# Interface substitutions in a minibinder against a bacterial LuxR-type domain

## The starting interface

The starting design is an 84-residue minibinder that lays its β-strands and adjoining loops against a bacterial HTH luxR-type domain-containing protein, of which the sequence below may be one domain. All structures and binding changes described here are computed predictions, not observations.

Target sequence: MRAPGNEPLSTREREVLALVAKGTSNRAIAVELFISEATVKTHLTHIYGKLGVKDRAAAVATAYSRGILS

Starting design: KKYIFENENSEALVFIDRDEDLDAIQFAFKKKDGKYQGYQLALETGEIEEGVEFDSKTSKERIQKLENFKYEFDNGKLTIEEIQ

Co-folded model of the target and the binder:
């Protein structure tokens, strides 16, 4: 039985997604959180998996439609 | 388990937080040249990876109490030790 695509995001994942939704580049997110761009990309990959989406635009749209972000 | 990061160019610790998703501790220093440098400690391997370097930051410093770890920074040496 497959888990639903609305698995809860961690605190860090929600933080990254909120910045993505504001149009923040991966580098700017990395600077904001003091991490590497590679780490930002890793968080995005995990976020996409938890939301059941394949790209950045879909992740943002899903976050708003599901009420993860306001 | 105990981790030591030592860099004579690190003047002040400006960021430390645990990333449980990656099983890592992320930290950053203000360097003597005025730039900032981030790092990531992988807890599984003990390896430290360099993160971004940048000239200025508008965000507040973010020094978090680490769950299950204690840390100390003095004169370019950061020591991180697992409690228990």
């Amino acid at each position: 039985m497959r888990a639903p695509g609305n698995e809860p995001l961690s605190t860090r994942e929600r933080e990254v997604l909120a910045l993505v939704a504001k149009g923040t580049s991966n580098r700017a997110i990395a600077v904001e959180l003091f991490i590497s761009e590679a780490t930002v990309k890793t968080h995005l990959t995990h976020i996409y998996g938890k939301l059941g989406v394949k790209d950045r635009a879909a992740a943002v749209a899903t976050a708003y439609s599901r009420g993860i972000l306001s | 388990k105990k981790y030591i990061f030592e860099n004579e160019n690190s003047e002040a610790l400006v960021f430390i937080d645990r990333d449980e998703d990656l099983d890592a501790i992320q930290f950053a220093f203000k360097k003597k040249d005025g730039k900032y440098q981030g790092y990531q400690l992988a807890l599984e391997t003990g390896e430290i990876e360099e993160g971004v370097e940048f000239d200025s930051k508008t965000s507040k410093e973010r020094i978090q109490k680490l769950e299950n770890f204690k840390y100390e920074f003095d004169n370019g040496k950061l020591t991180i030790e697992e409690i228990q």

Target residues are always labelled as such, and all others belong to the binder. In the nonpolar part of the interface, V14, F15, A28 and F54 surround target F34, while V52 rests on target A30 and V31. In the polar part, D17 and D19 form salt bridges with target R12, R62 pairs with target E15, and L22 lies against target H43.

Each variant is made from the working design, the best so far, and compared with it.

## Loops and charged contacts

K57E reverses the charge of a loop lysine that grazes target V31 and E32. Its predicted effect is to leave binding about as it was, and it is not kept. E57 makes no lasting contact, which suggests that charge matters little at this edge.

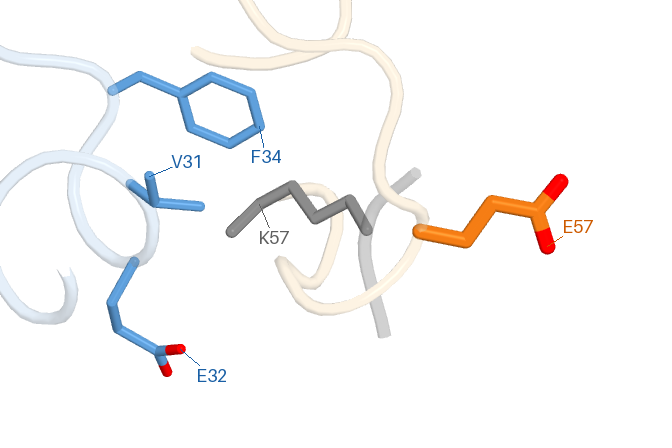
K57E beside target V31, E32 and F34, with the old side chain in gray, the new one in orange and target residues in blue. Each close-up shows one of several predicted models, with close polar atoms joined by dashes; some don't hold up in repeat predictions, and the text doesn't count them.

E11V+E20D replaces two glutamates, on strand 2 and in a loop, neither in steady contact with the target. In this variant, predicted recognition of the target improves, and both substitutions enter the working design. V11 stays out of contact, but D20 nestles against target S10 and T11, hydrogen-bonding to both and to the backbone of target T11 and R12. D21 also gains contact with target H46. The shorter aspartate probably caps the start of the target helix, where exposed backbone NH groups welcome a carboxylate, although E20D is not tested alone.

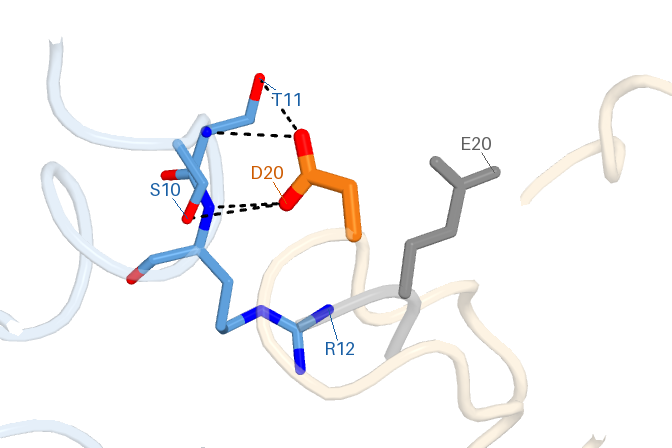
E20D beside target S10, T11 and R12.

E49D+R62E shortens a strand 5 glutamate that brushes target S36 and reverses the charge of the strand 6 arginine that pairs with target E15, near target R12. The variant shows greatly reduced binding in the model and is dropped. No reliable binding arrangement emerges, plausibly because E62 turns attraction to target E15 into repulsion.

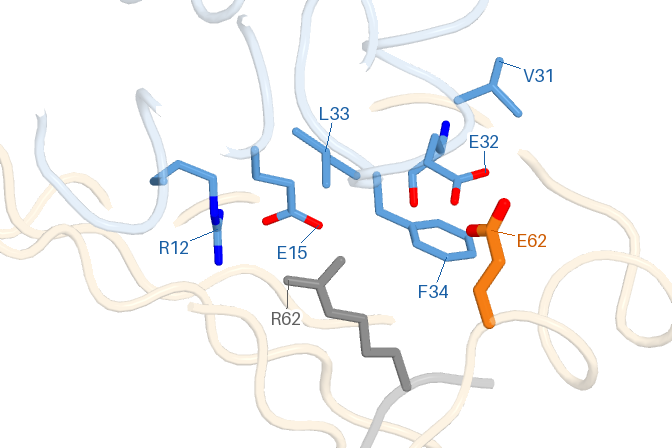
R62E laid onto the earlier design's pose, near target R12, E15 and L33.

L22F+Y36I enlarges the loop leucine against target H43 and replaces a strand 4 tyrosine that skims target F34. The pair is expected to leave the binder far less able to bind, and is not kept. The complex cannot be modelled with confidence. A phenyl ring may crowd target H43, but either substitution could be responsible.

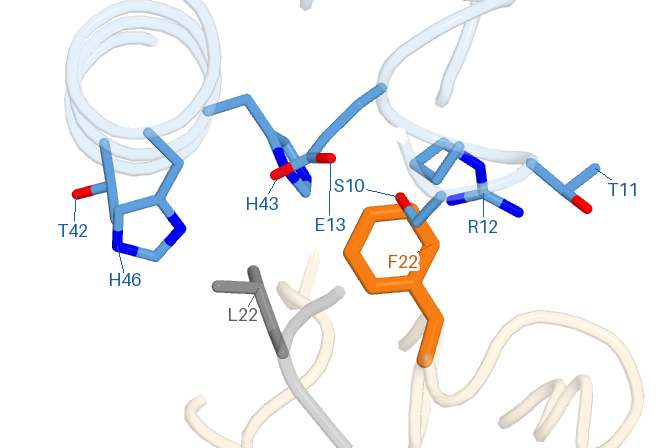
L22F laid onto the earlier design's pose, near target T42, H43 and H46.

D20F+A28L replaces the aspartate bonded to target S10, T11 and R12, along with the strand 3 alanine against target F34. Its computed effect is to reduce binding sharply, so the working design stands. The binder finds no dependable placement. Phenylalanine cannot reproduce the aspartate's hydrogen bonds, and leucine may take up room that target F34 needs.

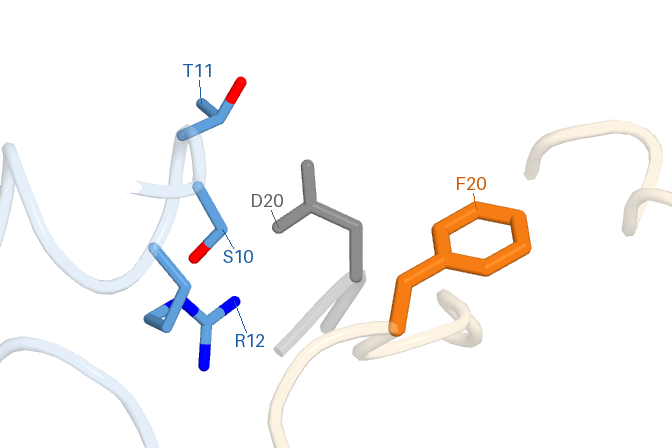
D20F beside target S10, T11 and R12.

## The sheet face and its neighbours

Q26K+Q40T alters a strand 3 glutamine that hydrogen-bonds to target R12 and lies against target I35, and a strand 4 glutamine in slight contact with target I35 and T39. Predicted recognition is much poorer than in the working design, and neither substitution is retained. No clear pose results. A lysine beside target R12 would probably be repelled, though Q40T may contribute.

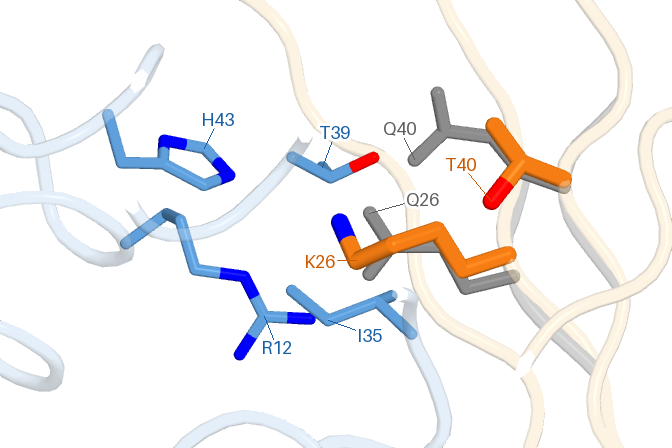
Q26K+Q40T near target R12, I35, T39 and H43.

D20L+L22S changes the aspartate at target S10, T11 and R12 and the leucine at target H43. The variant shows far weaker modelled binding and is set aside. Its position on the target is uncertain. The loop likely loses both hydrogen bonding at position 20 and nonpolar contact at position 22.

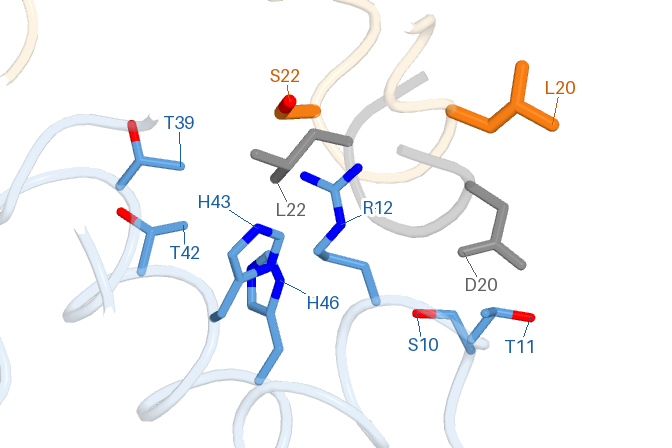
D20L+L22S near target S10, T11, R12 and H43.

F15Y+V52L enlarges F15 on strand 2, which now contacts target L33 and F34, and V52 on strand 5, which now contacts target A30 and F34. The pair is predicted to leave the binder less able to bind, and is not adopted. Y15 keeps its contacts and adds a hydrogen bond to target R12, while L52 meets target A30 and V31 but leaves target F34. Looser enclosure of that ring, or the cost of burying a hydroxyl, may outweigh the new bond.

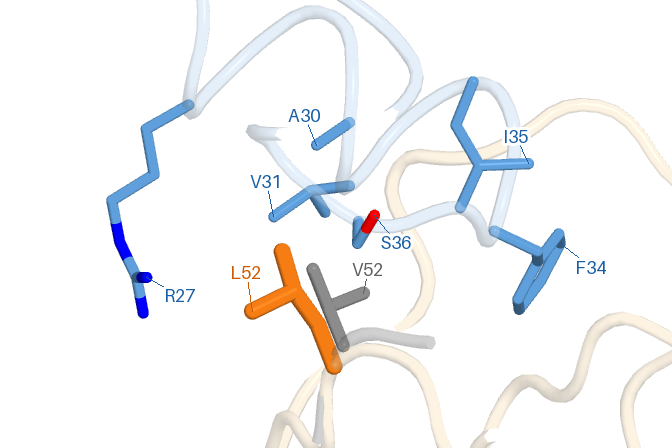
V52L near target A30, V31 and F34.

R62L places a neutral side chain at the position paired with target E15. What it does in the model is reduce binding greatly, so R62 stays. No trustworthy pose is obtained. Because leucine also removes the like charge near target R12, the salt bridge appears to be worth more than that repulsion costs.

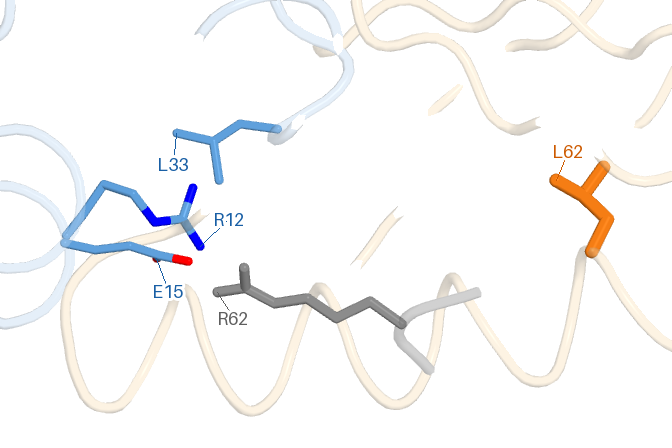
R62L laid onto the earlier design's pose, near target R12, E15 and L33.

R18K+F54Y changes a strand 2 arginine whose backbone hydrogen-bonds to target R12, and the strand 5 phenylalanine against target V31 and F34. Computed recognition is far poorer, and the working design is unchanged. The binder cannot be placed reliably, so contacts do not explain the loss. A hydroxyl may be unwelcome on this nonpolar patch, but R18K cannot be excluded.

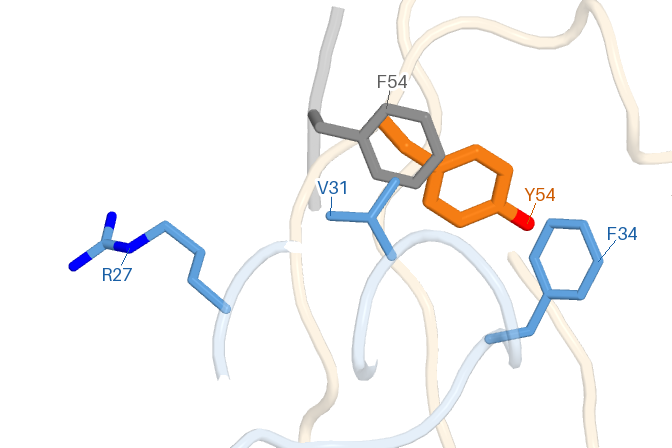
F54Y near target R27, V31 and F34.

A42M lengthens a strand 4 alanine that has no persistent target contact. The variant shows improved predicted binding and becomes the working design. M42 does not engage the target either, but Q40 gains a hydrogen bond to target T39 and V52 loses contact with target A30. The benefit is presumably indirect, perhaps through a small change in how the sheet sits.

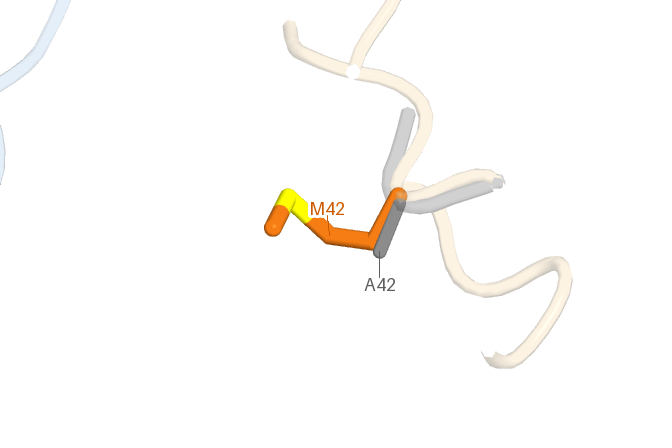
A42M, with no target residue close enough to be drawn.

## The loop beside target H43

D21F+F54Y combines the tyrosine substitution at target V31 and F34 with replacement of a loop aspartate that now hydrogen-bonds to target H43 and H46, close to the like-charged target E13. The pair is expected to leave the binder much less able to bind, and is dropped. No well-defined complex results. Losing the histidine bonds is a plausible cause, but F54Y has now appeared in two large losses and may share the blame.

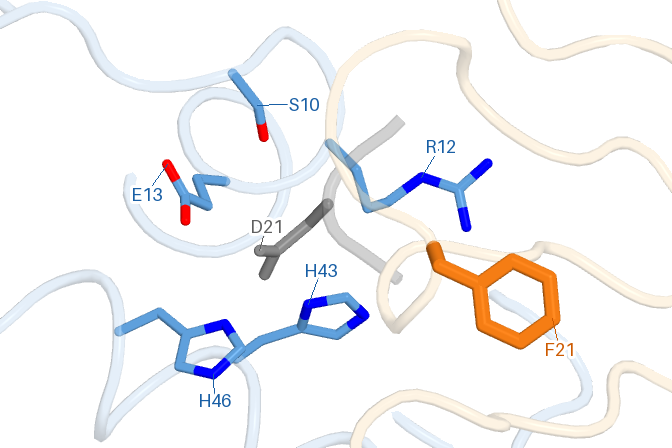
D21F laid onto the earlier design's pose, near target E13, H43 and H46.

L22I exchanges the leucine against target H43 for its isomer. The modelled effect is to leave binding essentially as it was, and L22 remains. I22 contacts the same histidine, suggesting that either branched side chain of this size serves.

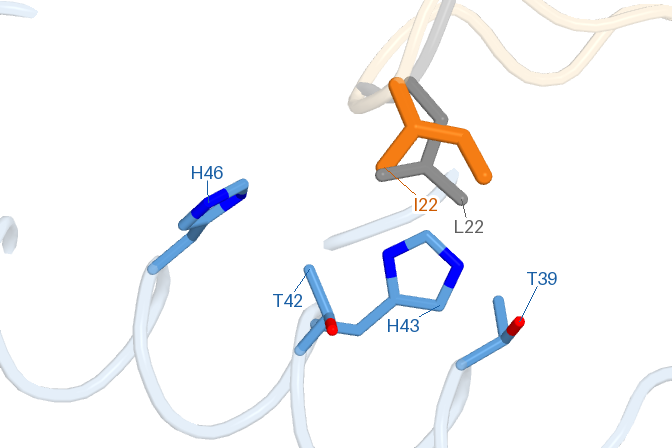
L22I near target T39, T42, H43 and H46.

## Contacts around target F34 and R12

G51F+V52F puts rings at two strand 5 positions, a glycine lightly touching target F34, I35 and S36 and a valine now against target V31 and F34. Predicted recognition is far poorer than in the working design, and the pair is not kept. F51 lies against target I35 and S36, but F52 has no stable contact. The new packing apparently fails to make up for the valine's fit.

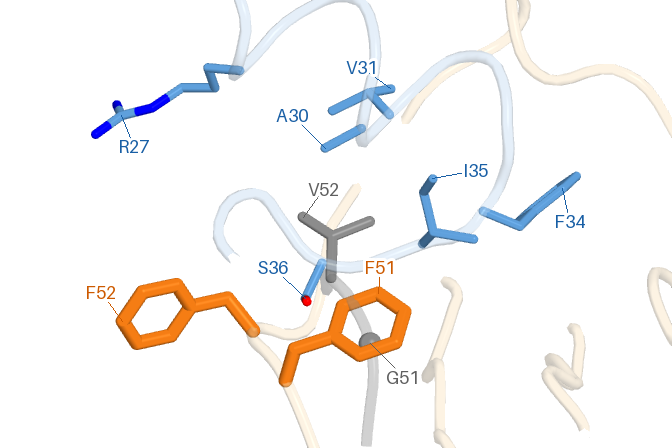
G51F+V52F near target V31, F34, I35 and S36.

R62F substitutes an aromatic ring for the arginine paired with target E15. The variant shows greatly reduced computed binding, and R62 is retained. F62 does not hold the target, F15 loses target L33, and D20 loses its hydrogen bond and packing with target S10. Together with the glutamate and leucine results, this suggests that the salt bridge helps seat the wider interface.

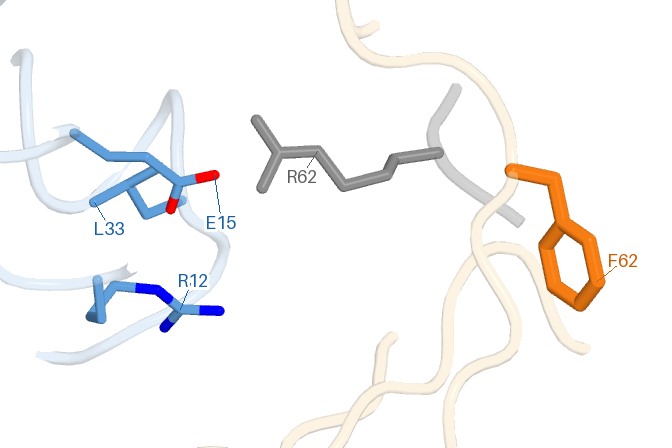
R62F near target R12, E15 and L33.

V14I+D20K enlarges a strand 2 valine against target F34 and reverses the charge at target S10, T11 and R12. The pair is predicted to leave the binder far less able to bind, and is set aside. I14 keeps its contact, whereas K20 disengages. D21 gains a hydrogen bond to target S10 but loses those to target H43 and H46, along with its packing against the latter. As with phenylalanine and leucine at position 20, the missing carboxylate is the likeliest cause.

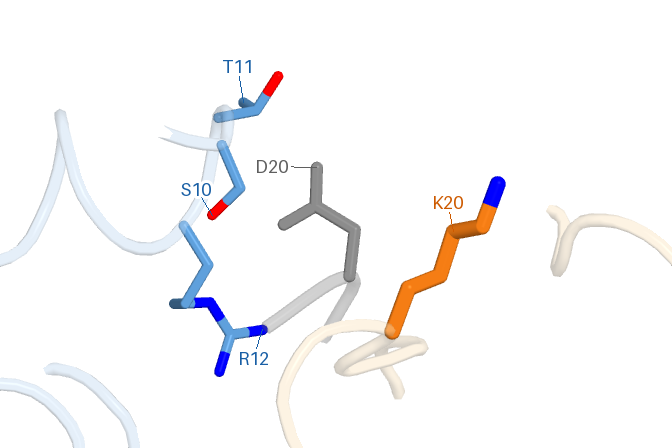
D20K beside target S10, T11 and R12.

S10N+Q26T changes the binder's own S10, a loop residue without steady target contact, and the glutamine that bonds to target R12 and rests on target I35. Its predicted effect is to boost binding, and both substitutions are carried forward. N10 remains out of contact, and T26 only grazes target R12, L33, F34 and I35. Q40 trades its hydrogen bond to target T39 for packing against target I35, and V52 forms a backbone-to-backbone hydrogen bond with that isoleucine. A short, neutral threonine may let the sheet settle where lysine would not, although its effect is not isolated.

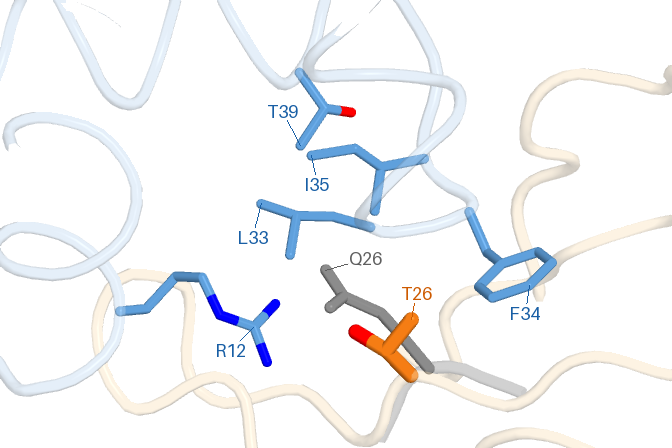
Q26T near target R12, L33, F34 and I35.

E50L+F54I replaces two strand 5 residues, a glutamate that brushes target S36 and the phenylalanine against target V31 and F34. Modelled recognition improves, and this variant becomes the working design. Both new side chains keep their predecessors' contacts, while the backbone bond between V52 and target I35 disappears. These contacts do not explain the gain, although isoleucine, unlike tyrosine, keeps position 54 wholly nonpolar.

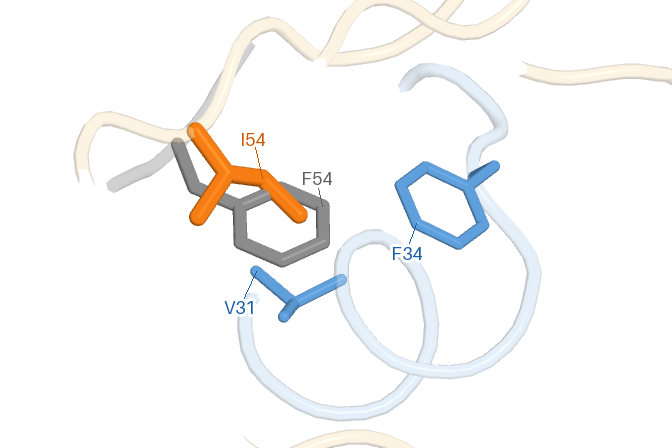
F54I beside target V31 and F34.

D17Q+L22M neutralizes a strand 2 aspartate that pairs with target R12 near target E15, and replaces the leucine against target H43. The variant shows much weaker predicted binding and is not adopted. It yields no convincing pose. Loss of the salt bridge is a likely reason, though flexible methionine may also fit less well than leucine or isoleucine.

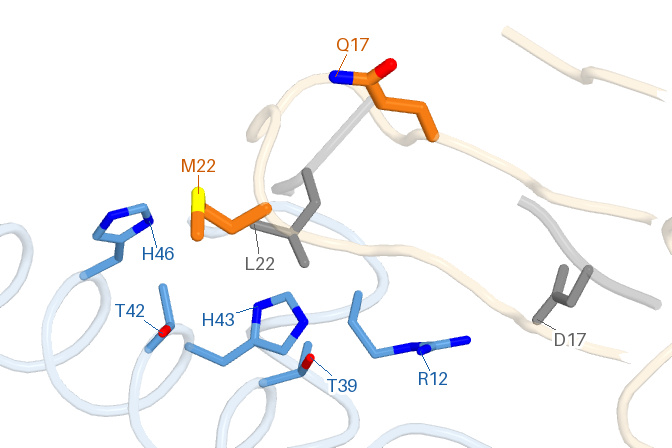
D17Q+L22M near target R12, T42, H43 and H46.

## The assembled interface

The best design overall carries S10N+E11V+E20D+Q26T+A42M+E50L+F54I. It is predicted to bind far better than the starting design, and its interface is modelled with confidence.

Final design: KKYIFENENNVALVFIDRDDDLDAITFAFKKKDGKYQGYQLMLETGEIELGVEIDSKTSKERIQKLENFKYEFDNGKLTIEEIQ

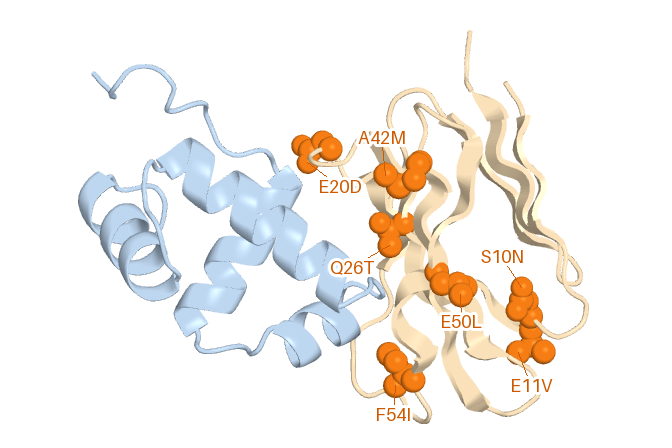
The final complex, with the target in pale blue, the binder in pale orange and side chains that differ from the start as orange spheres.

## What the target favors

The predictions favor a cluster of aspartates on the polar side. D17 and D19 pair with target R12, D20 caps the helix beginning at target T11, and D21 bonds to target H43 and H46. Position 22 accepts leucine or isoleucine against target H43. Arginine at position 62, opposite target E15, is the best-supported preference, since both single substitutions there sharply reduce predicted binding.

Around target F34, the predictions favor a largely nonpolar enclosure of V14, F15, A28, Y36, V52 and I54, with K57 also touching the ring and Q40 against target I35. Methionine at position 42 helps without direct contact, and short, neutral threonine suits position 26.

They disfavor replacing D20 or R62. On the weaker evidence of paired substitutions, they also disfavor removing the carboxylates at positions 17 and 21, placing lysine at 26, adding bulk at 28, 51 or 52, adding a hydroxyl at 15 or 54, and using phenylalanine, serine or methionine at 22.